The target is acetolactate synthase from Marivivens, possibly a single domain of it.

Target sequence: MPSGLSVTLHEVIAEEGLTRFRFIAPAIADLDYADVSADIATLCETVAIPSLDEGVEQVVISLSAEIVPFGETAPEITQFFDPFVIEDGRCMWEPF

Starting nanobody, numbered sequentially along the chain: QVQLVESGGGLVQAGGSLRLSCAASGFTLGGGMVWWYRQAPGKEREWVAAIIISSGSTWYADSVKGRFTISRDNAKNTVYLQMNSLKPEDTAVYYCNVQPLGGGEKVSEYWGQGTQVTVSA

The structures and binding effects described here, however plausible, are computed and have not been measured.

The first design changes M to L at position 33 (CDR1), Q to E at 99 and E to P at 105 (both CDR3), and its predicted affinity moves upward. Binder L33 rests against target P83, as the methionine does. E99 stays against target F81 and turns a hydrogen bond with target R20 into a salt bridge, while P105 grazes target D32. The charge pair is a plausible contributor, but this comparison cannot separate the changes. All three are carried forward in the template, the best design so far.

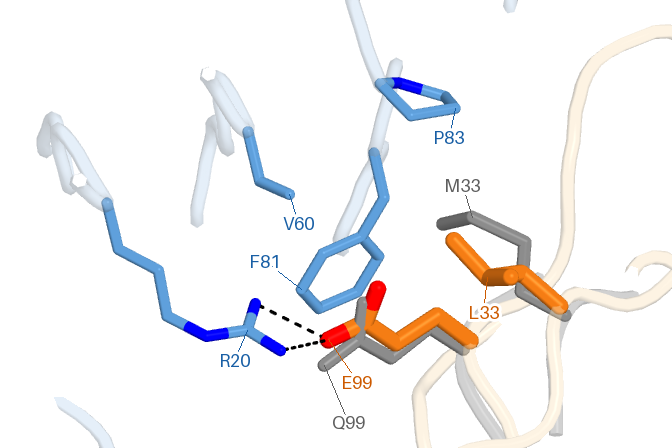
Q to E at 99 and M to L at 33 near target R20, V60, F81 and P83, with old side chains gray, new ones orange and target residues blue. Dashes in these pictures mark polar contacts in a single prediction; the discussion ignores those that don't recur across predictions.

With L to S at position 33, S to G at 55 (CDR2) and P to V at 105, the modelled complex is far less favorable than the template's. No reliable binding arrangement emerges. In the template, L33 offers a nonpolar surface to target P83, while S55 and P105 only brush target P95 and D32. Losing that surface or loosening the loops could each be responsible.

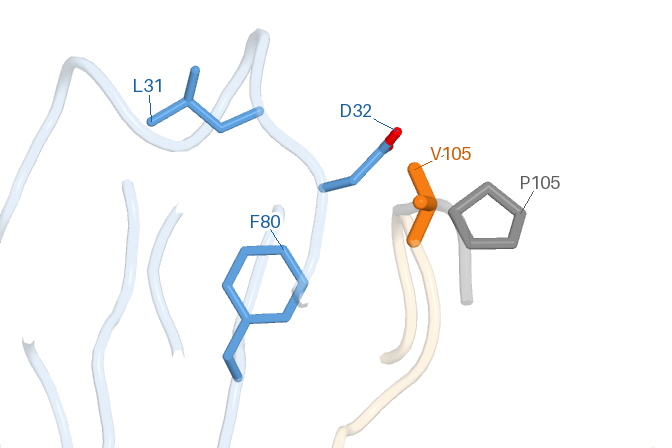
P to V at 105, with target L31, D32 and F80.

Changing G to V at position 102, in CDR3, is predicted to hurt binding badly. The glycine skims target Y33, whereas the valine lies against target F96, and binder S108 shifts from target P75 to Q79. The contacts do not explain so large a loss. The loop may need a backbone shape that glycine adopts more easily than a branched residue.

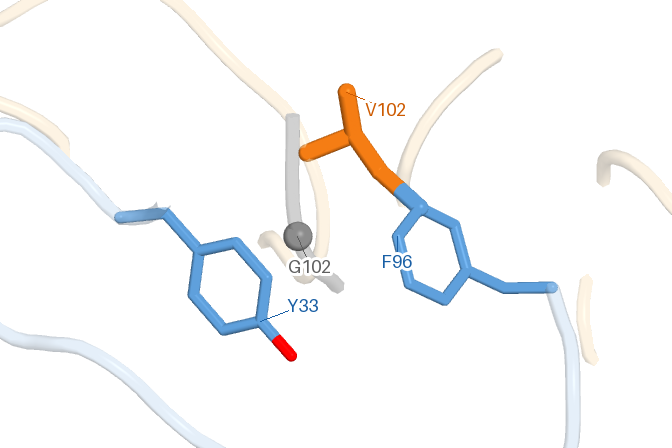
G to V at 102, with target Y33 and F96.

The binder bearing E to Y at position 99 is expected to engage the target far less tightly than the template does. Tyrosine keeps the contact with target F81 and reaches V60, but gives R20 only a hydrogen bond in place of the salt bridge. Framework W47 also loses its hold on target L18 and the backbone of E16. The added bulk seems a poor exchange for a charge that complements arginine.

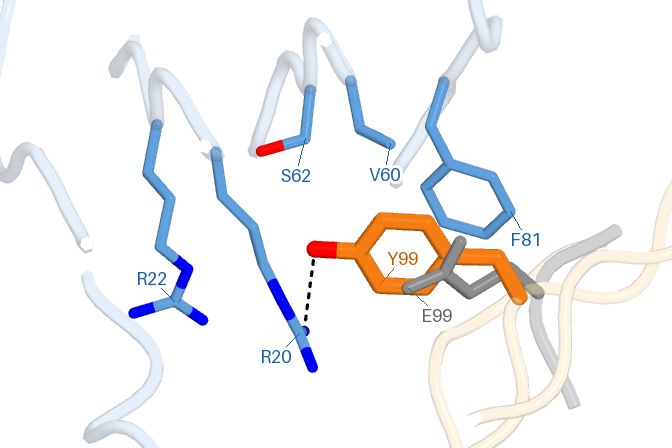
E to Y at 99, with target R20, R22, V60, S62 and F81.

With G to K at position 103, in CDR3, computed affinity falls. Both residues make only glancing contact with target Y33, and although binder S108 gains contact with target Q79, the lysine finds no charged partner. The contacts leave the loss unexplained, though this part of the loop may favor glycine's flexibility.

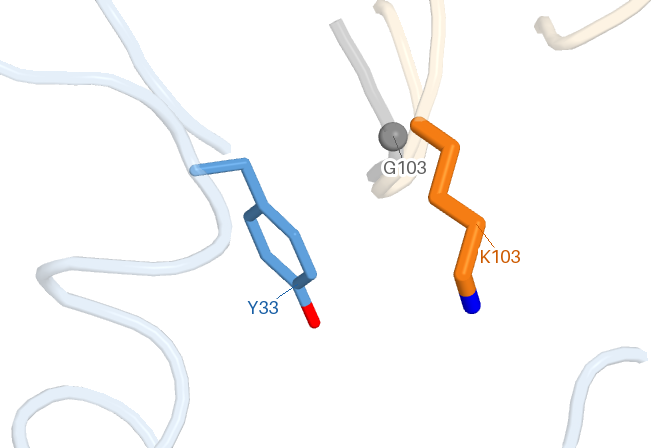
G to K at 103, with target Y33.

In the modelled complex, the variant with W to T at position 59, in CDR2, binds more favorably than the template. Tryptophan leans on target Q58, while threonine meets F96, the last residue of the target sequence. Binder L33 and S57 join it around that ring, although W35 loses contact with target R20. Removing the large side chain probably makes room for F96 to settle in. This design becomes the template.

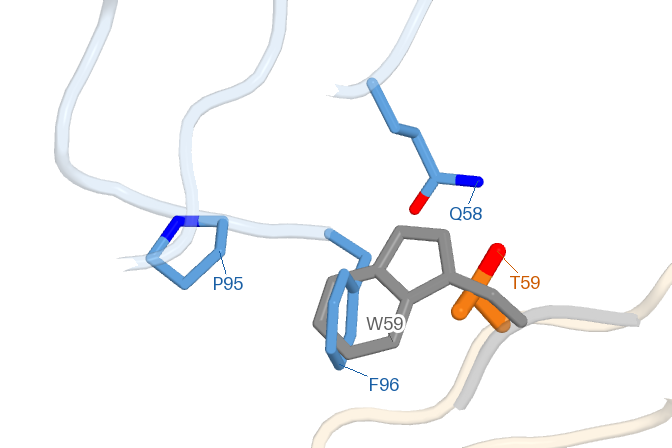
W to T at 59, with target Q58, P95 and F96.

Three CDR3 changes, E to M at position 99, K to H at 106 and E to N at 109, together appear to do great harm to predicted binding. The model finds no convincing placement for this variant. In the template, E99 pairs with target R20, K106 hydrogen-bonds to the backbone of target A29, and E109 holds target Q79 and F81. Methionine cannot form the salt bridge, but the other changes may share the blame.

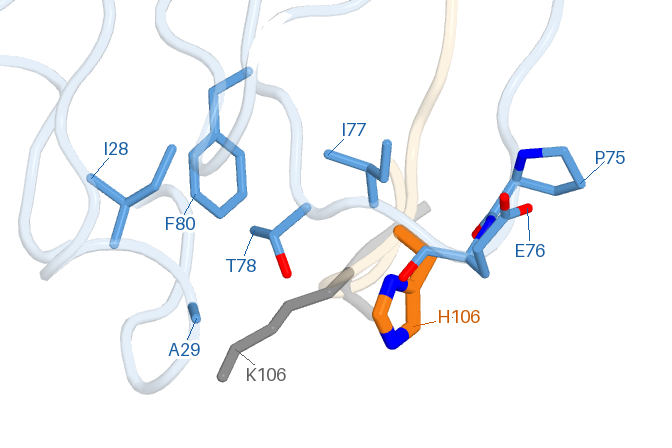
K to H at 106, with target I28, A29, P75, E76, I77, T78 and F80.

Carrying T to E at position 59, S to K at 108 and Y to T at 110, the next design is predicted to grip the target much more loosely than the template. Its position on the target is uncertain. The changes put a charge where T59 meets target F96, lengthen a small CDR3 residue beside target P75 and Q79, and remove the ring that covers target T73 and P75. Their separate costs are unknown.

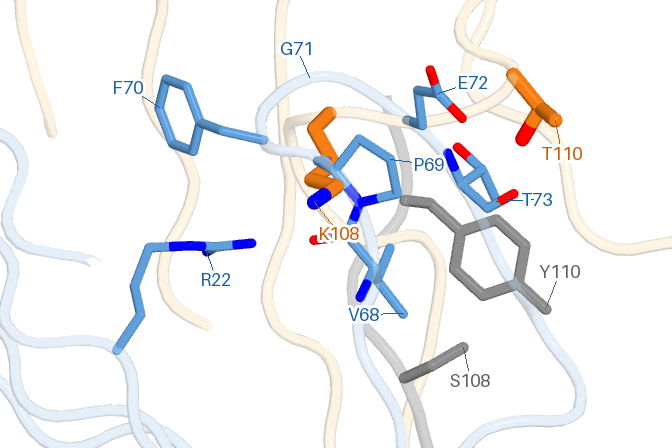
S to K at 108 and Y to T at 110, laid onto the template's pose, with target R22 and V68 through T73.

Under V to A at position 107, in CDR3, predicted affinity rises. The template's valine is only loosely in touch with target Q79, whereas alanine forms a backbone-to-backbone hydrogen bond with it. Binder P105 now lies against target D30 and L31, and K106 against target E76, while S108 eases away from P75. The smaller side chain probably helps by letting the whole loop seat better. The change is kept in the template.

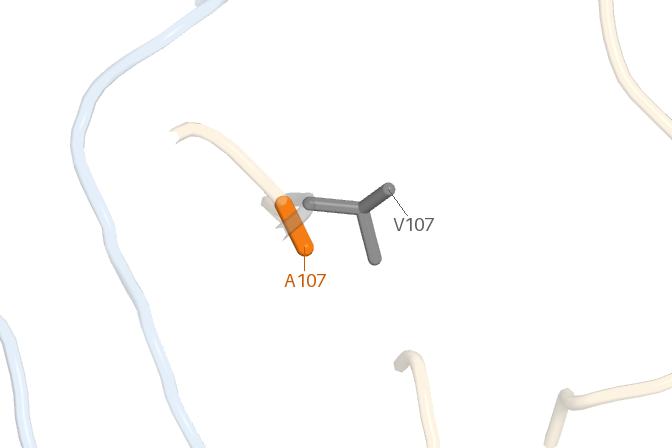
V to A at 107, with no target residue close enough to be drawn.

The variant with S to A at position 57 and T to S at 58 (both CDR2), plus Y to M at 110, is computed to bind less favorably than the template. Alanine still meets target F96 but lacks the serine's hydrogen bond to its backbone. Position 58 remains marginal, and methionine keeps target T73 while giving up P75. Either loss could matter, and a new contact between binder A50 and F96 evidently does not compensate.

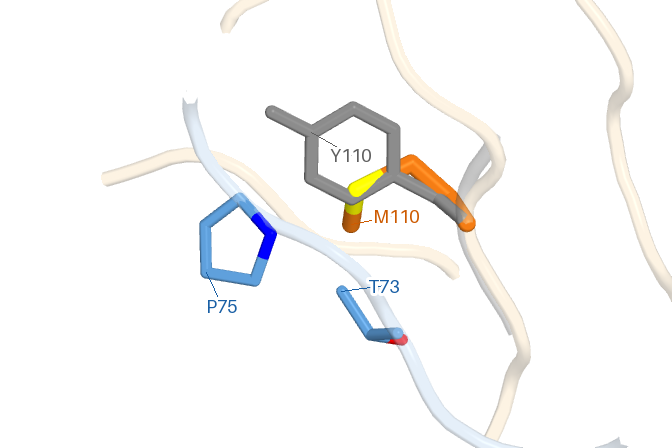
Y to M at 110, with target T73 and P75.

On its own, S to K at position 108 looks very damaging to predicted binding. Serine sits lightly beside target A74 to I77 and Q79. Lysine presses against target P75 and hydrogen-bonds to its backbone, but binder G103 loses its backbone bond with target Y33, and P105 leaves target D30 and L31. The long side chain seems to win a local contact by unseating the rest of the loop.

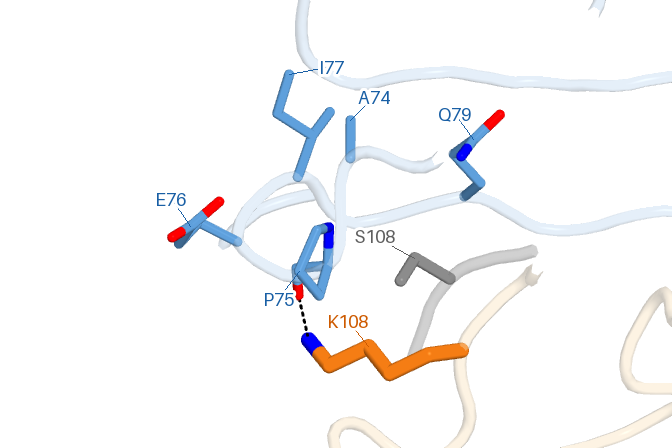
S to K at 108, with target A74, P75, E76, I77 and Q79.

Returning position 99 from E to Q gives a binder expected to hold the target less tightly than the template. Glutamine still lies against target F81, but the salt bridge with R20 disappears, as does a hydrogen bond from binder E109 to target Q79. Because glutamine and glutamate are nearly the same size, this is the clearest evidence that the negative charge matters.

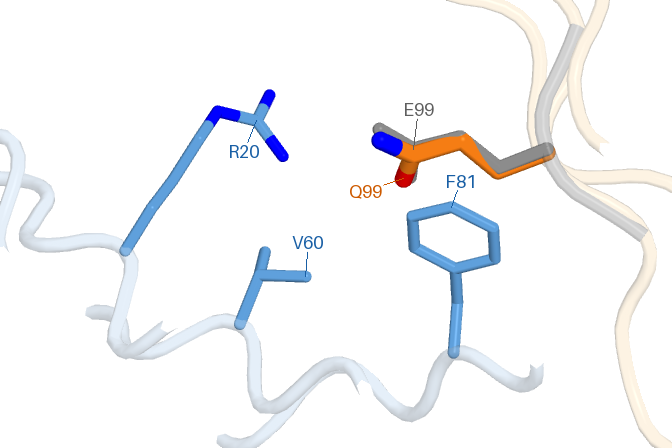
E to Q at 99, with target R20, V60 and F81.

With L to I at position 33, modelled affinity drops sharply. Leucine touches both target P83 and F96, while isoleucine reaches only P83, and binder K106 also slips off target E76. The two side chains are equally large and similarly nonpolar, so shape is the likely cause: isoleucine branches closer to the backbone and may be unable to span both rings.

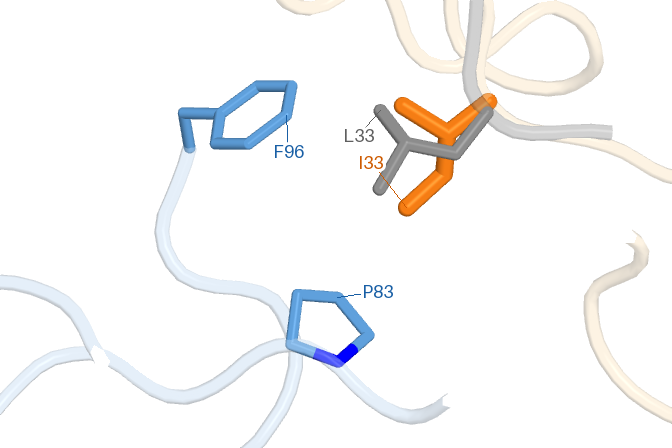
L to I at 33, with target P83 and F96.

Combining G to R at position 103, S to G at 108 and E to D at 109 gives a computed complex far less favorable than the template's. Arginine has no lasting contact where glycine bonds to the backbone of target Y33, and position 108 stays peripheral. Aspartate retains target F81 and a hydrogen bond to Q79, but its backbone no longer bonds to Q79. Binder P105 and K106 lose contacts too, suggesting a displaced loop that cannot be traced to any one change.

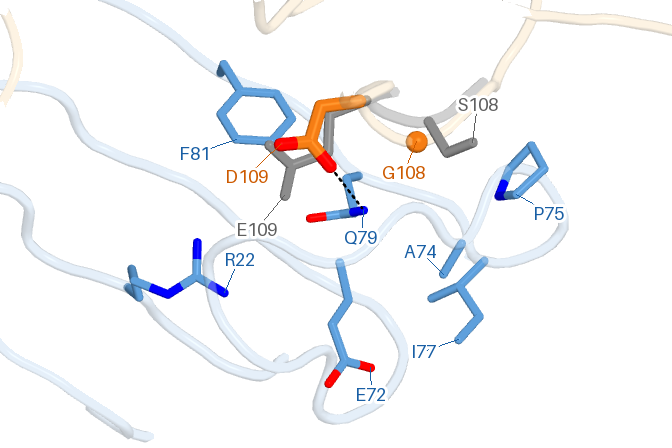
E to D at 109 and S to G at 108, with target R22, E72, A74, P75, I77, Q79 and F81.

Changing P to M at position 100, in CDR3, is expected to impair binding severely. Proline rests on target F81, while methionine finds no stable partner and binder L101 takes over that contact. Further along, binder G103 and P105 let go of target Y33, D30 and L31. The proline probably sets the loop's path as well as covering the aromatic ring.

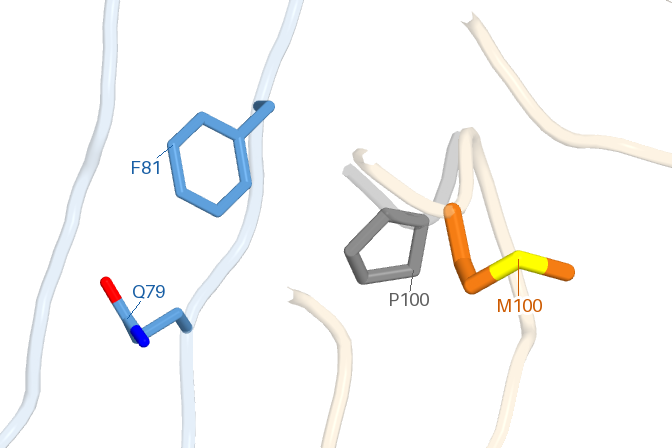
P to M at 100, with target Q79 and F81.

The binder with P to L at position 105 is predicted to engage the target far more weakly than the template. Proline fits against target D30 and L31, but leucine makes no persistent contact. Binder G103 loses its bond to target Y33, and K106 loses its contact with target E76 and its backbone bond to T78. Here too, proline's rigidity seems to position its neighbors.

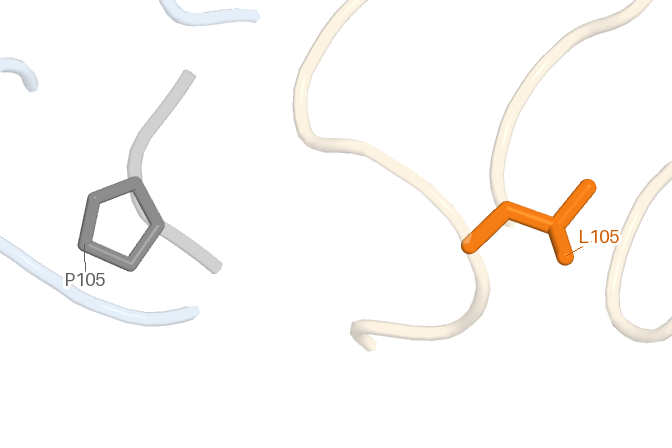
P to L at 105, with the old binder laid onto the new pose and no target residue close enough to be drawn.

Under I to W at position 52 (CDR2), L to F at 101 and E to F at 109, computed affinity falls steeply. Residue 52 keeps target F96 but trades P95 for P83, and residue 101 moves from target P83 to W93. F109 touches target Q79 and F81 without the glutamate's hydrogen bonds. Binder P100, G103 and P105 also lose contacts, so the larger rings together seem to distort the fit.

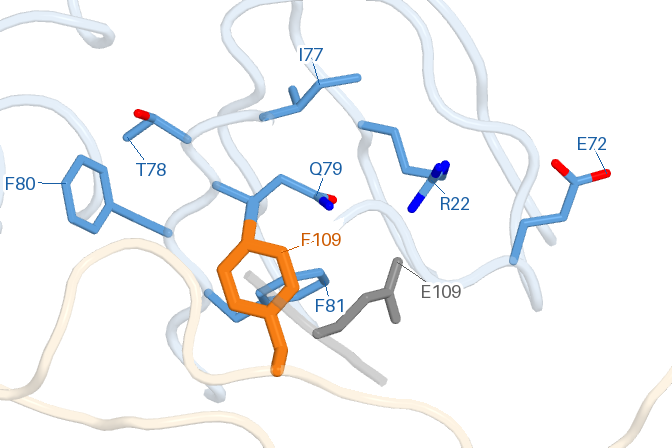
E to F at 109, with target R22, E72, I77 through F80, and F81.

The variant with T to I at position 59 binds less favorably than the template in the model. Both side chains meet target F96. The differences lie in CDR3, where binder P105 leaves target D30 and L31, K106 comes away from target E76, and S108 gains target P75. The local contacts do not explain this, though isoleucine's extra bulk may shift the binder.

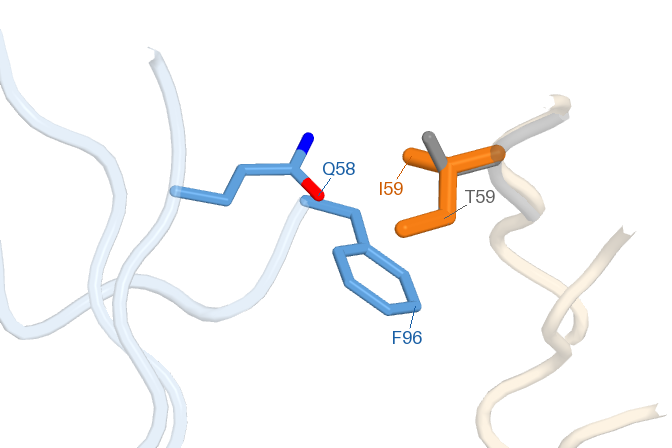
T to I at 59, with target Q58 and F96.

The best design overall is the one produced by V to A at position 107. It differs from the start at L33, T59, E99, P105 and A107, and is predicted to bind far better, with a confidently modelled interface.

Final sequence: QVQLVESGGGLVQAGGSLRLSCAASGFTLGGGLVWWYRQAPGKEREWVAAIIISSGSTTYADSVKGRFTISRDNAKNTVYLQMNSLKPEDTAVYYCNVEPLGGGPKASEYWGQGTQVTVSA

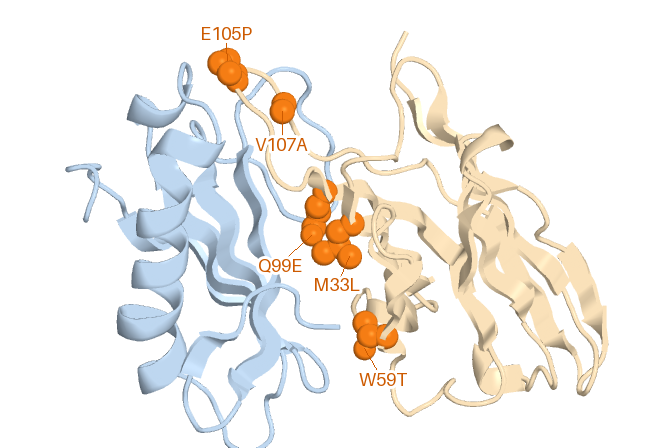
The whole final complex, with the target pale blue, the binder pale orange and the side chains that differ from the start as orange spheres.

Against this target, the predictions favor a negative charge at binder position 99, opposite target R20 and beside F81. They favor leucine at 33 to span target P83 and F96, and a compact threonine at 59, which surrounds F96 along with binder I52 and S57. In CDR3 they favor residues that seem to shape the loop: proline at 100 and 105, glycine at 102 and 103, and small side chains at 107 and 108. In that arrangement, binder K106 forms a salt bridge with target E76, A107 and E109 hydrogen-bond to target Q79, and Y110 covers target T73 and P75.

Binder W35, Y37, W47 and W111 supply an aromatic surface against target E15, L18, V60 and F70 to T73, with Y37 also hydrogen-bonding to E15 and R20. These residues are never varied, so their importance is inferred from contacts alone. The predictions argue against neutralizing position 99, branching position 33 near the backbone, enlarging 59, replacing the CDR3 prolines, or adding bulk to that loop's small residues, even when the larger side chain makes a new contact.